# Substitutions in a minibinder against a Leptospira DUF7079 protein

The target was a DUF7079 domain-containing protein from Leptospira.

Target sequence: MKTSERTVLWVVFSELYLDTALQEEDYSRIALVIAKSPFSIEDAKRIDKYEVFPLLQWNLLSAGGIWDSFDHKWLVESISKSFERRGRFGHFVVKIFYFIFEWMHKDAWQRIQFAYDAQVRHNDLPK

Starting binder sequence: DPRLSRDEAIYLLFRRKVRRLFGGYFDDGEIADLYRRYVASDDARSARGRFRLAFRVFRDMLDIFRGAPRYSRHIFRFVVTVLELALLRRLR

Predicted complex (target, then binder):
Amino acid sequence: MKTSERTVLWVVFSELYLDTALQEEDYSRIALVIAKSPFSIEDAKRIDKYEVFPLLQWNLLSAGGIWDSFDHKWLVESISKSFERRGRFGHFVVKIFYFIFEWMHKDAWQRIQFAYDAQVRHNDLPK
Amino acid sequence: DPRLSRDEAIYLLFRRKVRRLFGGYFDDGEIADLYRRYVASDDARSARGRFRLAFRVFRDMLDIFRGAPRYSRHIFRFVVTVLELALLRRLR
Repeated sequence: MKTSERTVLWVVFSELYLDTALQEEDYSRIALVIAKSPFSIEDAKRIDKYEVFPLLQWNLLSAGGIWDSFDHKWLVESISKSFERRGRFGHFVVKIFYFIFEWMHKDAWQRIQFAYDAQVRHNDLPK
Repeated sequence: DPRLSRDEAIYLLFRRKVRRLFGGYFDDGEIADLYRRYVASDDARSARGRFRLAFRVFRDMLDIFRGAPRYSRHIFRFVVTVLELALLRRLR
């Protein structure tokens, strides 16, 4: 029952779908949000793939997409509605859709992963 | 000449979009070359030409960003932007 913590990830992952060039500081900030969350990095990747990507990928495929931020209330409501309505067939369609467009996201998640691993090492306190 | 004024305006829109999508990856001279090669392309005159242009832009950007994959997530948006601006440039 981590709805509020999940929505924090939805908002931060929505930045991957804006029409802007992300910098290393952005990847580090995203990684920090994941590291502070109750979710593993692998869970975070699944949240993006199955919850954020299906809603927001269109912004990366159009010329007139959103520039600076998605409305948070709209985002939370839309993801919740989309995810709850998705059946087994819809879930399979998302897998195929992600397989086709995964190459667009690979570098960003590699950079997030690298920053996350570095932050987890720094946060491993001596016992 | 209204076409010259429109061409200048479209070039500035194109440059701003390239800077937003790809940051500083392209300098001003490179951006001007991309504009001439794609947005100003005569291929944009026909539907068949626009498909050829889209494919050429996509292929070229894939090749360019092979060494800089951080920008590859914007390639589709760039292709659509080129087509939109190329059409806008040729309106009446």

All structures and effects on binding were computed rather than measured, and may be mistaken.

## Helices 1, 3 and 4 opposite target Asp19 and Trp103

The first mutant carried glutamate in place of Leu62 in binder helix 3 and lysine in place of Arg77 in helix 4, and its predicted affinity fell relative to the starting design, which remained the baseline. Leu62 had grazed target Trp103, while Arg77 had formed a salt bridge with target Asp19 and hydrogen bonds to the backbone of target Asn59 and Ser62. The mutant could not be placed reliably on the target, and the loss could not be assigned to either substitution.

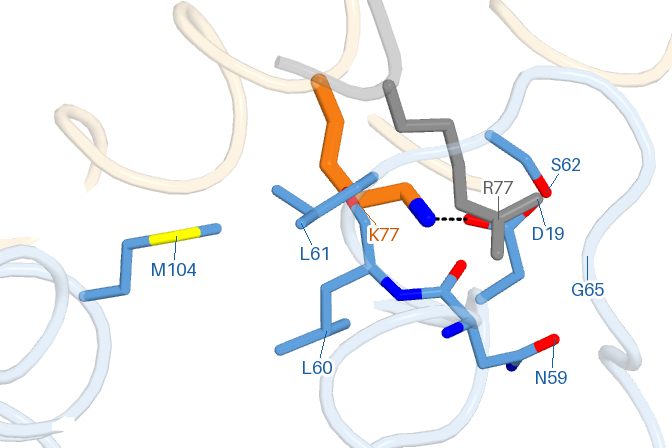
Lysine (orange) in place of binder Arg77 (gray), with target residues including Asp19, Asn59 and Ser62 in blue. Dashes in these pictures mark polar contacts in a single prediction; the description keeps to bonds found in a majority of the models.

Phenylalanine in place of Leu21 in helix 1, combined with tryptophan in place of Phe58 in helix 3, was predicted to be deleterious. In the baseline, Leu21 lay just within reach of target Asp19 and Ala21, and Phe58 rested against target Trp103. Both new side chains were larger, so crowding was possible, but no dependable complex emerged to show it at either site.

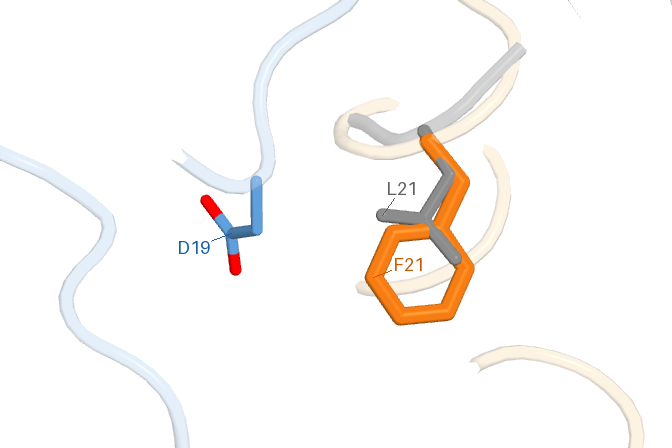
Phenylalanine in place of binder Leu21, beside target Asp19.

Valine in place of Leu21 was predicted to be neutral and was not retained. The smaller side chain kept the same marginal contact with target Asp19 and Ala21, suggesting that little depended on leucine's extra length. Elsewhere, binder Ser72 gained a hydrogen bond to the backbone of target Met104, and binder His74 and Ile75 settled against target Thr20 and Trp103, respectively, without net benefit.

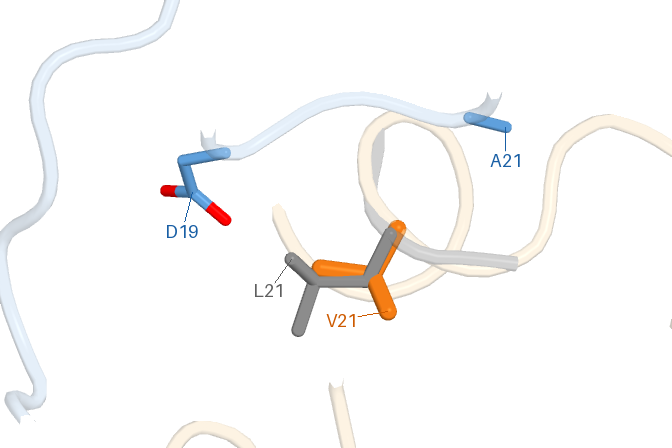
Valine in place of binder Leu21, with target Asp19 and Ala21.

## Helix 4 along the target loops and Asp107

With histidine in place of Arg77, predicted affinity was essentially unchanged, and the baseline kept arginine. Histidine lost the salt bridge to target Asp19 and the hydrogen bonds to target Asn59 and Leu60. However, it still lay against Asp19 and hydrogen-bonded to the backbone of target Ser62 and Ala63. A different set of polar contacts with this loop apparently compensated.

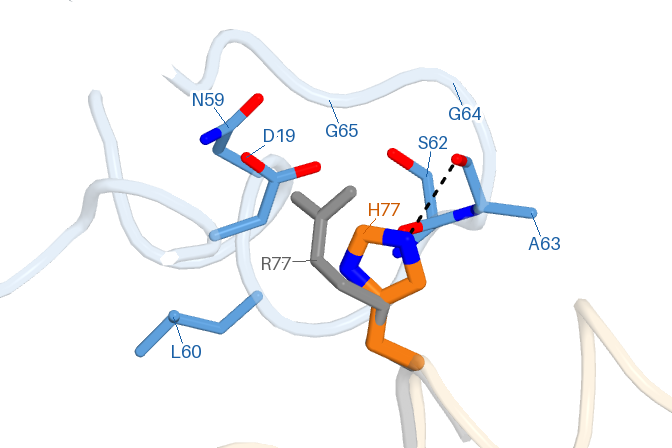
Histidine in place of binder Arg77, near target Asp19, Ser62 and Ala63.

Tyrosine in place of Arg73 in helix 4 was predicted to be damaging. The arginine had donated hydrogen bonds to the backbone of target Leu16, Leu18 and Thr20 while lying against target Leu22 and Met104. The mutant's binding mode was uncertain, but a rigid ring with a single hydroxyl probably could not replace a guanidinium group that reached several carbonyls at once.

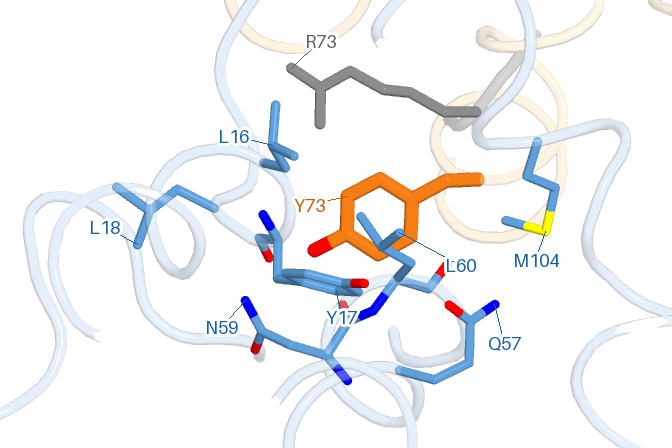
Tyrosine in place of binder Arg73, overlaid on the baseline pose near target Leu16, Leu18 and Met104.

Predicted affinity fell with histidine in place of Pro69. This proline sat early in helix 4, against target Asp107, and the mutant yielded no trustworthy arrangement of the two chains. Proline is compact and often suits the first turn of a helix, so either its fit or its restraint of the backbone may have mattered.

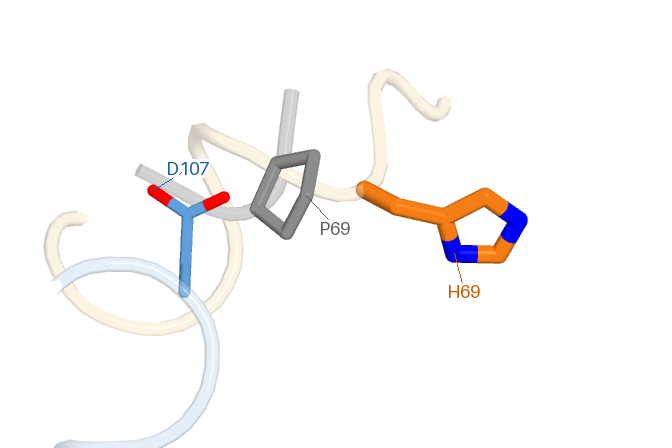
Histidine in place of binder Pro69, beside target Asp107.

Isoleucine in place of His74, also in helix 4, was predicted to be deleterious. His74 had contacted target Asp19 and hydrogen-bonded to the backbone of target Thr20. The new contacts could not be established, but an aliphatic side chain cannot make that bond and was probably a poor match for this polar stretch of loop.

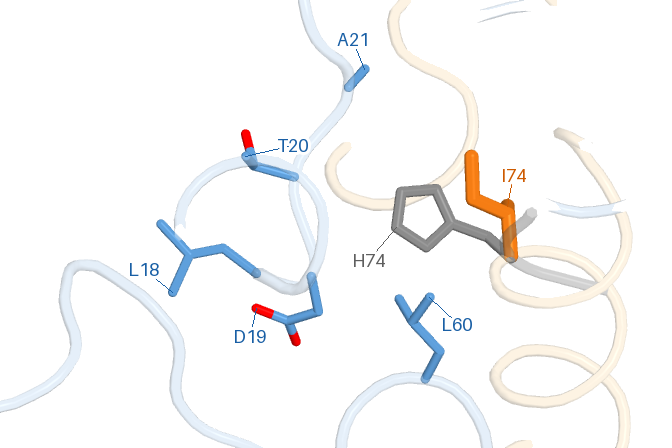
Isoleucine in place of binder His74, superimposed on the baseline pose with target Leu18, Asp19 and Thr20.

A mutant with lysine in place of Phe58 and tryptophan in place of Val80 had lower predicted affinity. Phe58 had met target Trp103, and Val80 in helix 4 had met target Ala63. The substitutions put a charge at an aromatic contact and a bulky ring beside a loop. Either might have been responsible, and the modelled complex was too uncertain to distinguish them.

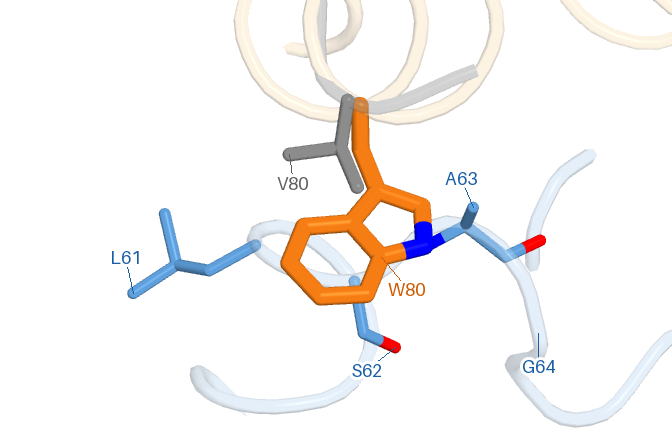
Tryptophan in place of binder Val80, laid onto the baseline pose beside target Leu61, Ser62, Ala63 and Gly64.

A mutant with glutamine in place of Arg70 and methionine in place of Val80, both in helix 4, had higher predicted affinity and became the baseline. Arg70 had hydrogen-bonded to the backbone of target Leu22 but also sat close to the like-charged target Arg111. Gln70 gave up both interactions and kept the backbone hydrogen bond to target Asp107. Met80 reached target Ser62 as well as Ala63, and binder Leu62 closed in on target Trp103. Relief of repulsion and fuller packing were both plausible causes, although neither substitution was tested alone.

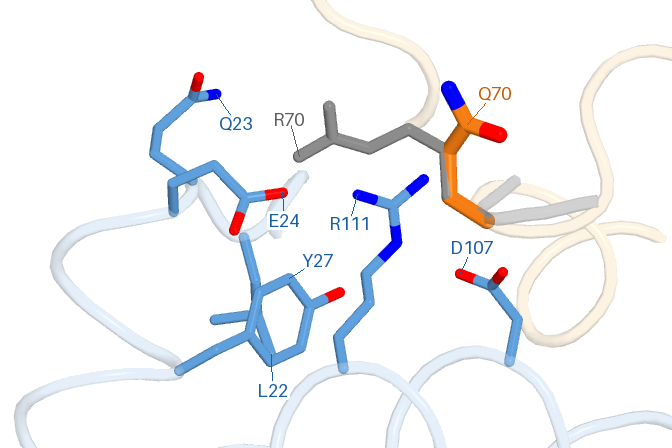
Glutamine in place of binder Arg70, with target Leu22, Asp107 and Arg111.

Aspartate in place of the new Gln70 was predicted to be severely damaging. Gln70 had bonded to target Asp107 through its backbone, which aspartate could in principle also do, yet no reliable binding geometry was found. Repulsion from Asp107 was a likely explanation. With both Asp107 and Arg111 nearby on the target, an uncharged side chain may have suited this site best.

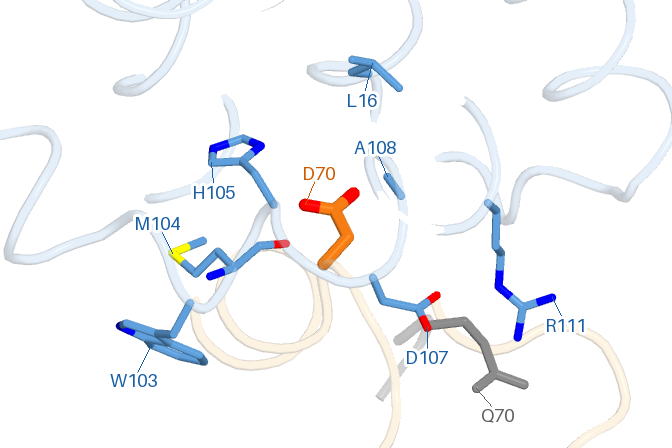
Aspartate in place of binder Gln70, overlaid on the baseline pose near target Asp107 and Arg111.

## The interface rim and the patch around target Trp103

Alanine in place of Gly23, in the loop after binder helix 1, was predicted to be tolerated, with no advantage, and was not kept. Glycine had only brushed target Ala21, and alanine added an equally faint contact with target Gln23, consistent with a peripheral position. Binder His74 gained contact with target Thr20, while binder Arg77 lost its packing against target Ser62.

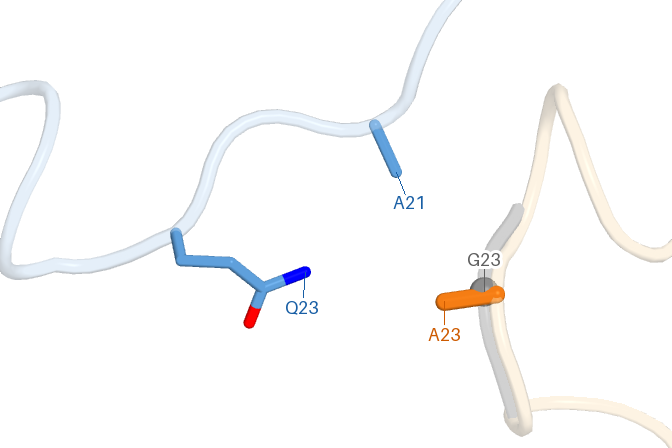
Alanine in place of binder Gly23, near target Ala21 and Gln23.

Predicted affinity fell sharply with arginine in place of Phe58. The phenyl ring had lain against target Trp103, and without it the binder had no well-defined position on the target. Although arginine can stack on tryptophan, this result suggested that the site needed a hydrophobic ring, whether for that contact or for holding helix 3 in place.

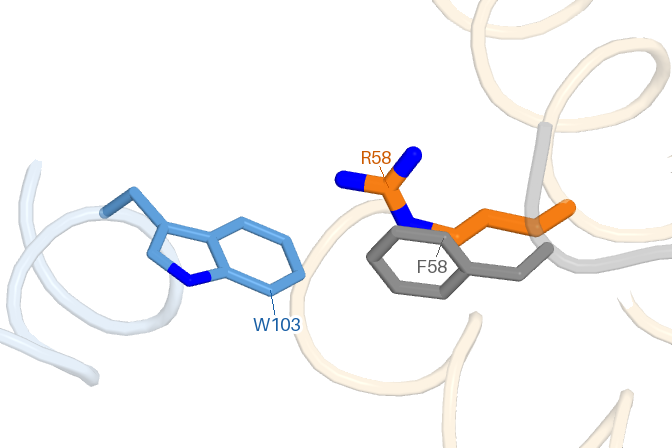
Arginine in place of binder Phe58, beside target Trp103.

Tyrosine in place of Phe76 in helix 4 was predicted to be deleterious. Phe76 had nestled among target Leu61, Phe101, Trp103 and Met104, whereas tyrosine retained only the contact with Leu61. Binder Leu62 also lost its hold on Trp103, and new contacts from binder His74 to target Thr20 and binder Arg77 to target Leu60 did not compensate. The added hydroxyl probably made the side chain too long or too polar for this hydrophobic pocket.

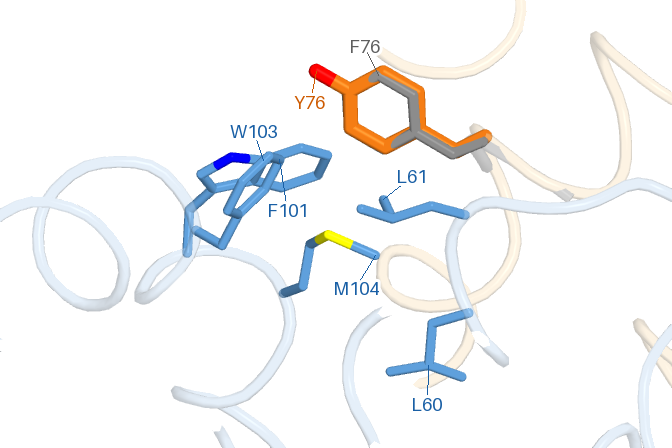
Tyrosine in place of binder Phe76, among target Leu61, Phe101, Trp103 and Met104.

## Polar and hydrophobic contacts of helix 4

Alanine in place of Arg77 caused a large fall in predicted affinity. Arg77 had linked target Asp19, through a salt bridge, to the backbone of target Asn59 and Ser62. The mutant's contacts could not be modelled with confidence, but a methyl group offers neither charge nor hydrogen bonds. Since histidine had been tolerated, the position appeared to need a polar side chain that reached the target backbone, though not necessarily arginine.

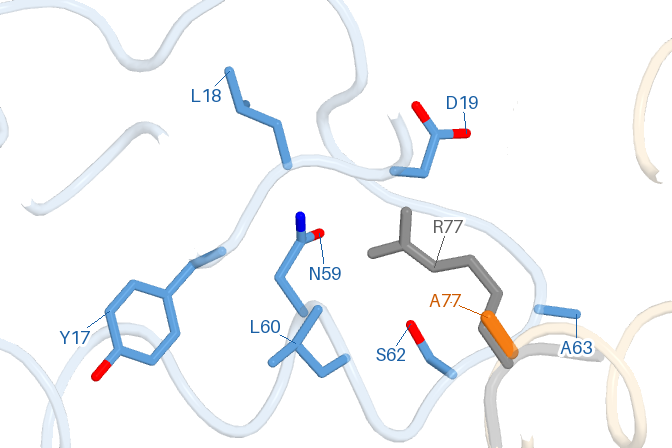
Alanine in place of binder Arg77, superimposed on the baseline pose with target Asp19, Asn59 and Ser62.

Leucine in place of Glu84, farther along helix 4, was predicted to be neutral, and the baseline was left as it was. Leucine rested against target Ala63, which glutamate had only skimmed. This small hydrophobic contact at the edge of the interface seemed to add little.

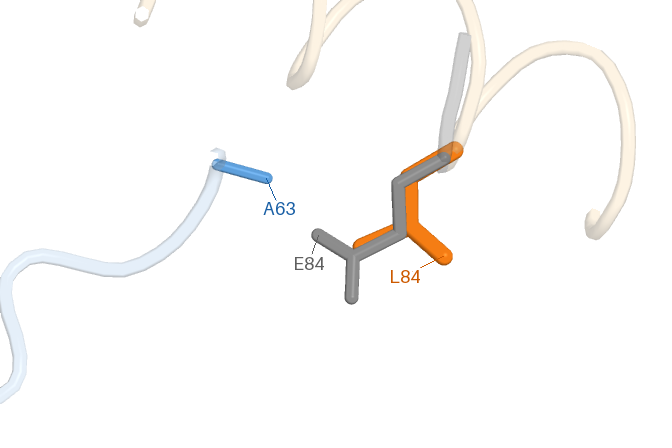
Leucine in place of binder Glu84, beside target Ala63.

Asparagine in place of Ser72 in helix 4 was predicted to be beneficial and was carried forward. Both residues lay against target Trp103, and no contacts were gained or lost elsewhere. The larger amide may have covered the indole ring more fully, but the contacts themselves did not explain the gain.

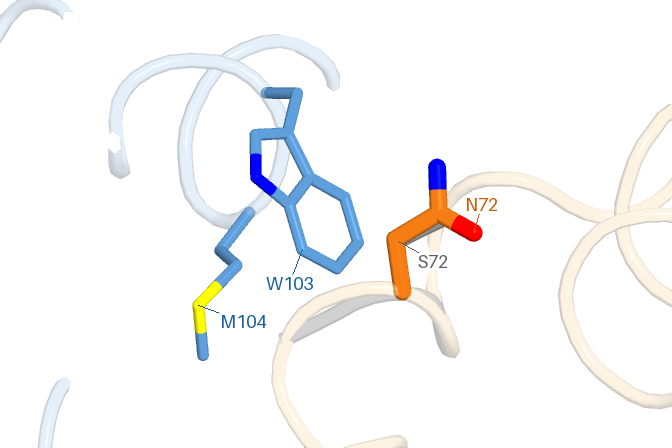
Asparagine in place of binder Ser72, with target Trp103 and Met104.

With isoleucine in place of Phe76, predicted affinity rose, and this mutant became the baseline. Isoleucine engaged target Leu61, Phe101, Trp103 and Met104, as phenylalanine had, and binder Arg77 gained packing against target Leu60. Taken with the tyrosine result, this suggested that the pocket favored a compact nonpolar side chain and did not require an aromatic one. The smaller residue may have let helix 4 sit more snugly.

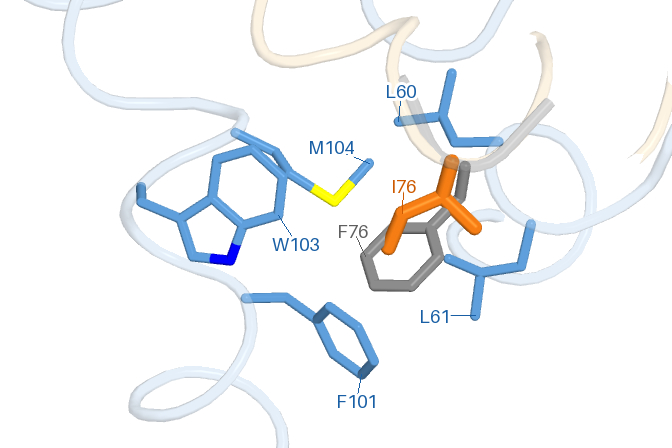
Isoleucine in place of binder Phe76, among target Leu60, Leu61, Phe101, Trp103 and Met104.

Phenylalanine in place of His74 was predicted to be damaging. The new ring contacted target Ala21 in addition to Asp19 and Thr20, but the hydrogen bond to the Thr20 backbone disappeared. Binder Arg20 lost its packing against target Thr20 and its backbone hydrogen bond with Ala21, and the backbone bond between binder Arg77 and target Leu60 was also lost. As with isoleucine at position 74, nonpolar bulk apparently could not replace histidine's hydrogen bonding.

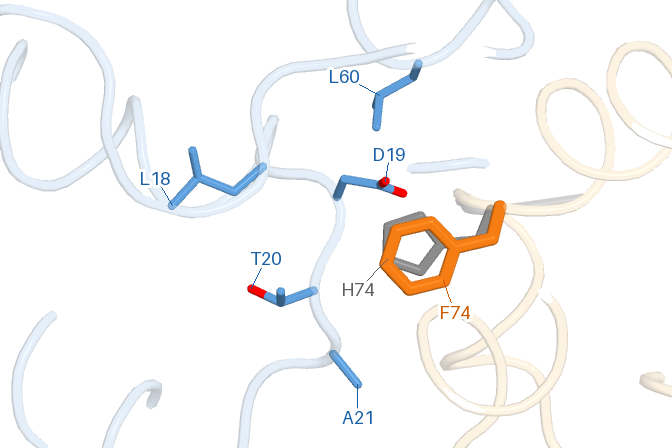
Phenylalanine in place of binder His74, near target Asp19, Thr20 and Ala21.

Lysine in place of Arg77, this time alone, was predicted to be advantageous and was retained. Lysine kept the salt bridge with target Asp19 and the hydrogen bonds to the backbone of target Asn59, Leu60 and Ser62. It no longer packed against Ser62 but added a bond to the backbone of target Gly64, suggesting that its compact ammonium group fitted well among the loop carbonyls. Binder His74 meanwhile traded its bond to the backbone of target Thr20 for one to Leu18. The same lysine had been present in the first mutant, whose loss may therefore have come from glutamate at binder position 62, although the surrounding sequence had also changed since then.

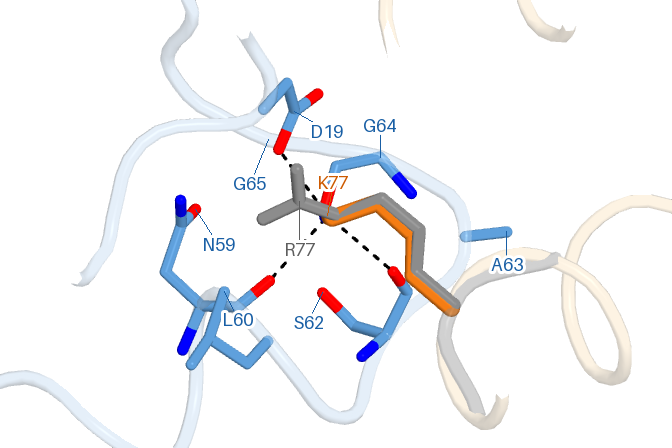
Lysine in place of binder Arg77, with target Asp19, Asn59, Ser62 and Gly64.

## The whole interface

The best design carried glutamine in place of Arg70, asparagine in place of Ser72, isoleucine in place of Phe76, lysine in place of Arg77 and methionine in place of Val80, all in helix 4. Its predicted affinity was far higher than that of the starting design, and its interface was modelled with confidence.

Final binder sequence: DPRLSRDEAIYLLFRRKVRRLFGGYFDDGEIADLYRRYVASDDARSARGRFRLAFRVFRDMLDIFRGAPQYNRHIIKFVMTVLELALLRRLR

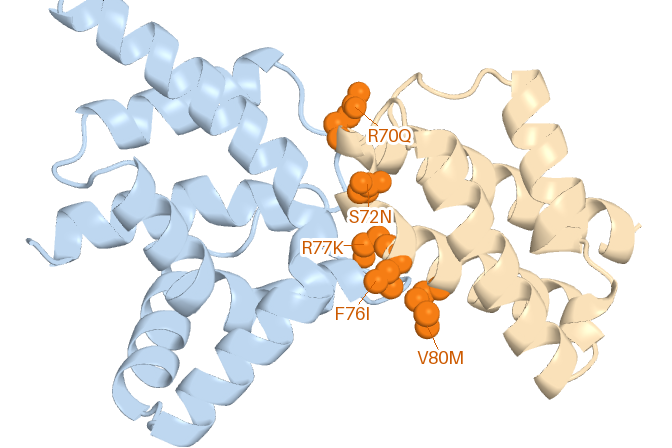
The final complex, with the target in pale blue, the binder in pale orange and the side chains that differ from the start as orange spheres.

The predictions favored a binder whose helix 4 offered hydrogen-bond donors to the exposed backbone of the target loops. These were arginine at position 73, histidine at 74 and, at 77, preferably lysine, which also paired with target Asp19. Binder Lys17 and Arg20 engaged the same aspartate from helix 1, although neither was varied. The hydrophobic patch around target Trp103 was best served by a compact nonpolar residue such as isoleucine at binder position 76, flanked by binder Phe58, Leu62 and Asn72. Near target Asp107, proline was preferred at binder position 69, and uncharged glutamine at 70 was favored together with flexible methionine at 80.

The predictions argued against nonpolar replacements at binder positions 74 and 77, tyrosine at 73 or 76, and histidine at 69. The heaviest penalties came from arginine at 58, aspartate at 70 and truncation to alanine at 77. Single substitutions at the peripheral positions 21, 23 and 84 made little difference, so the scope for raising predicted affinity lay mainly in refining the fit of helix 4 while preserving its hydrogen bonding to the target loops.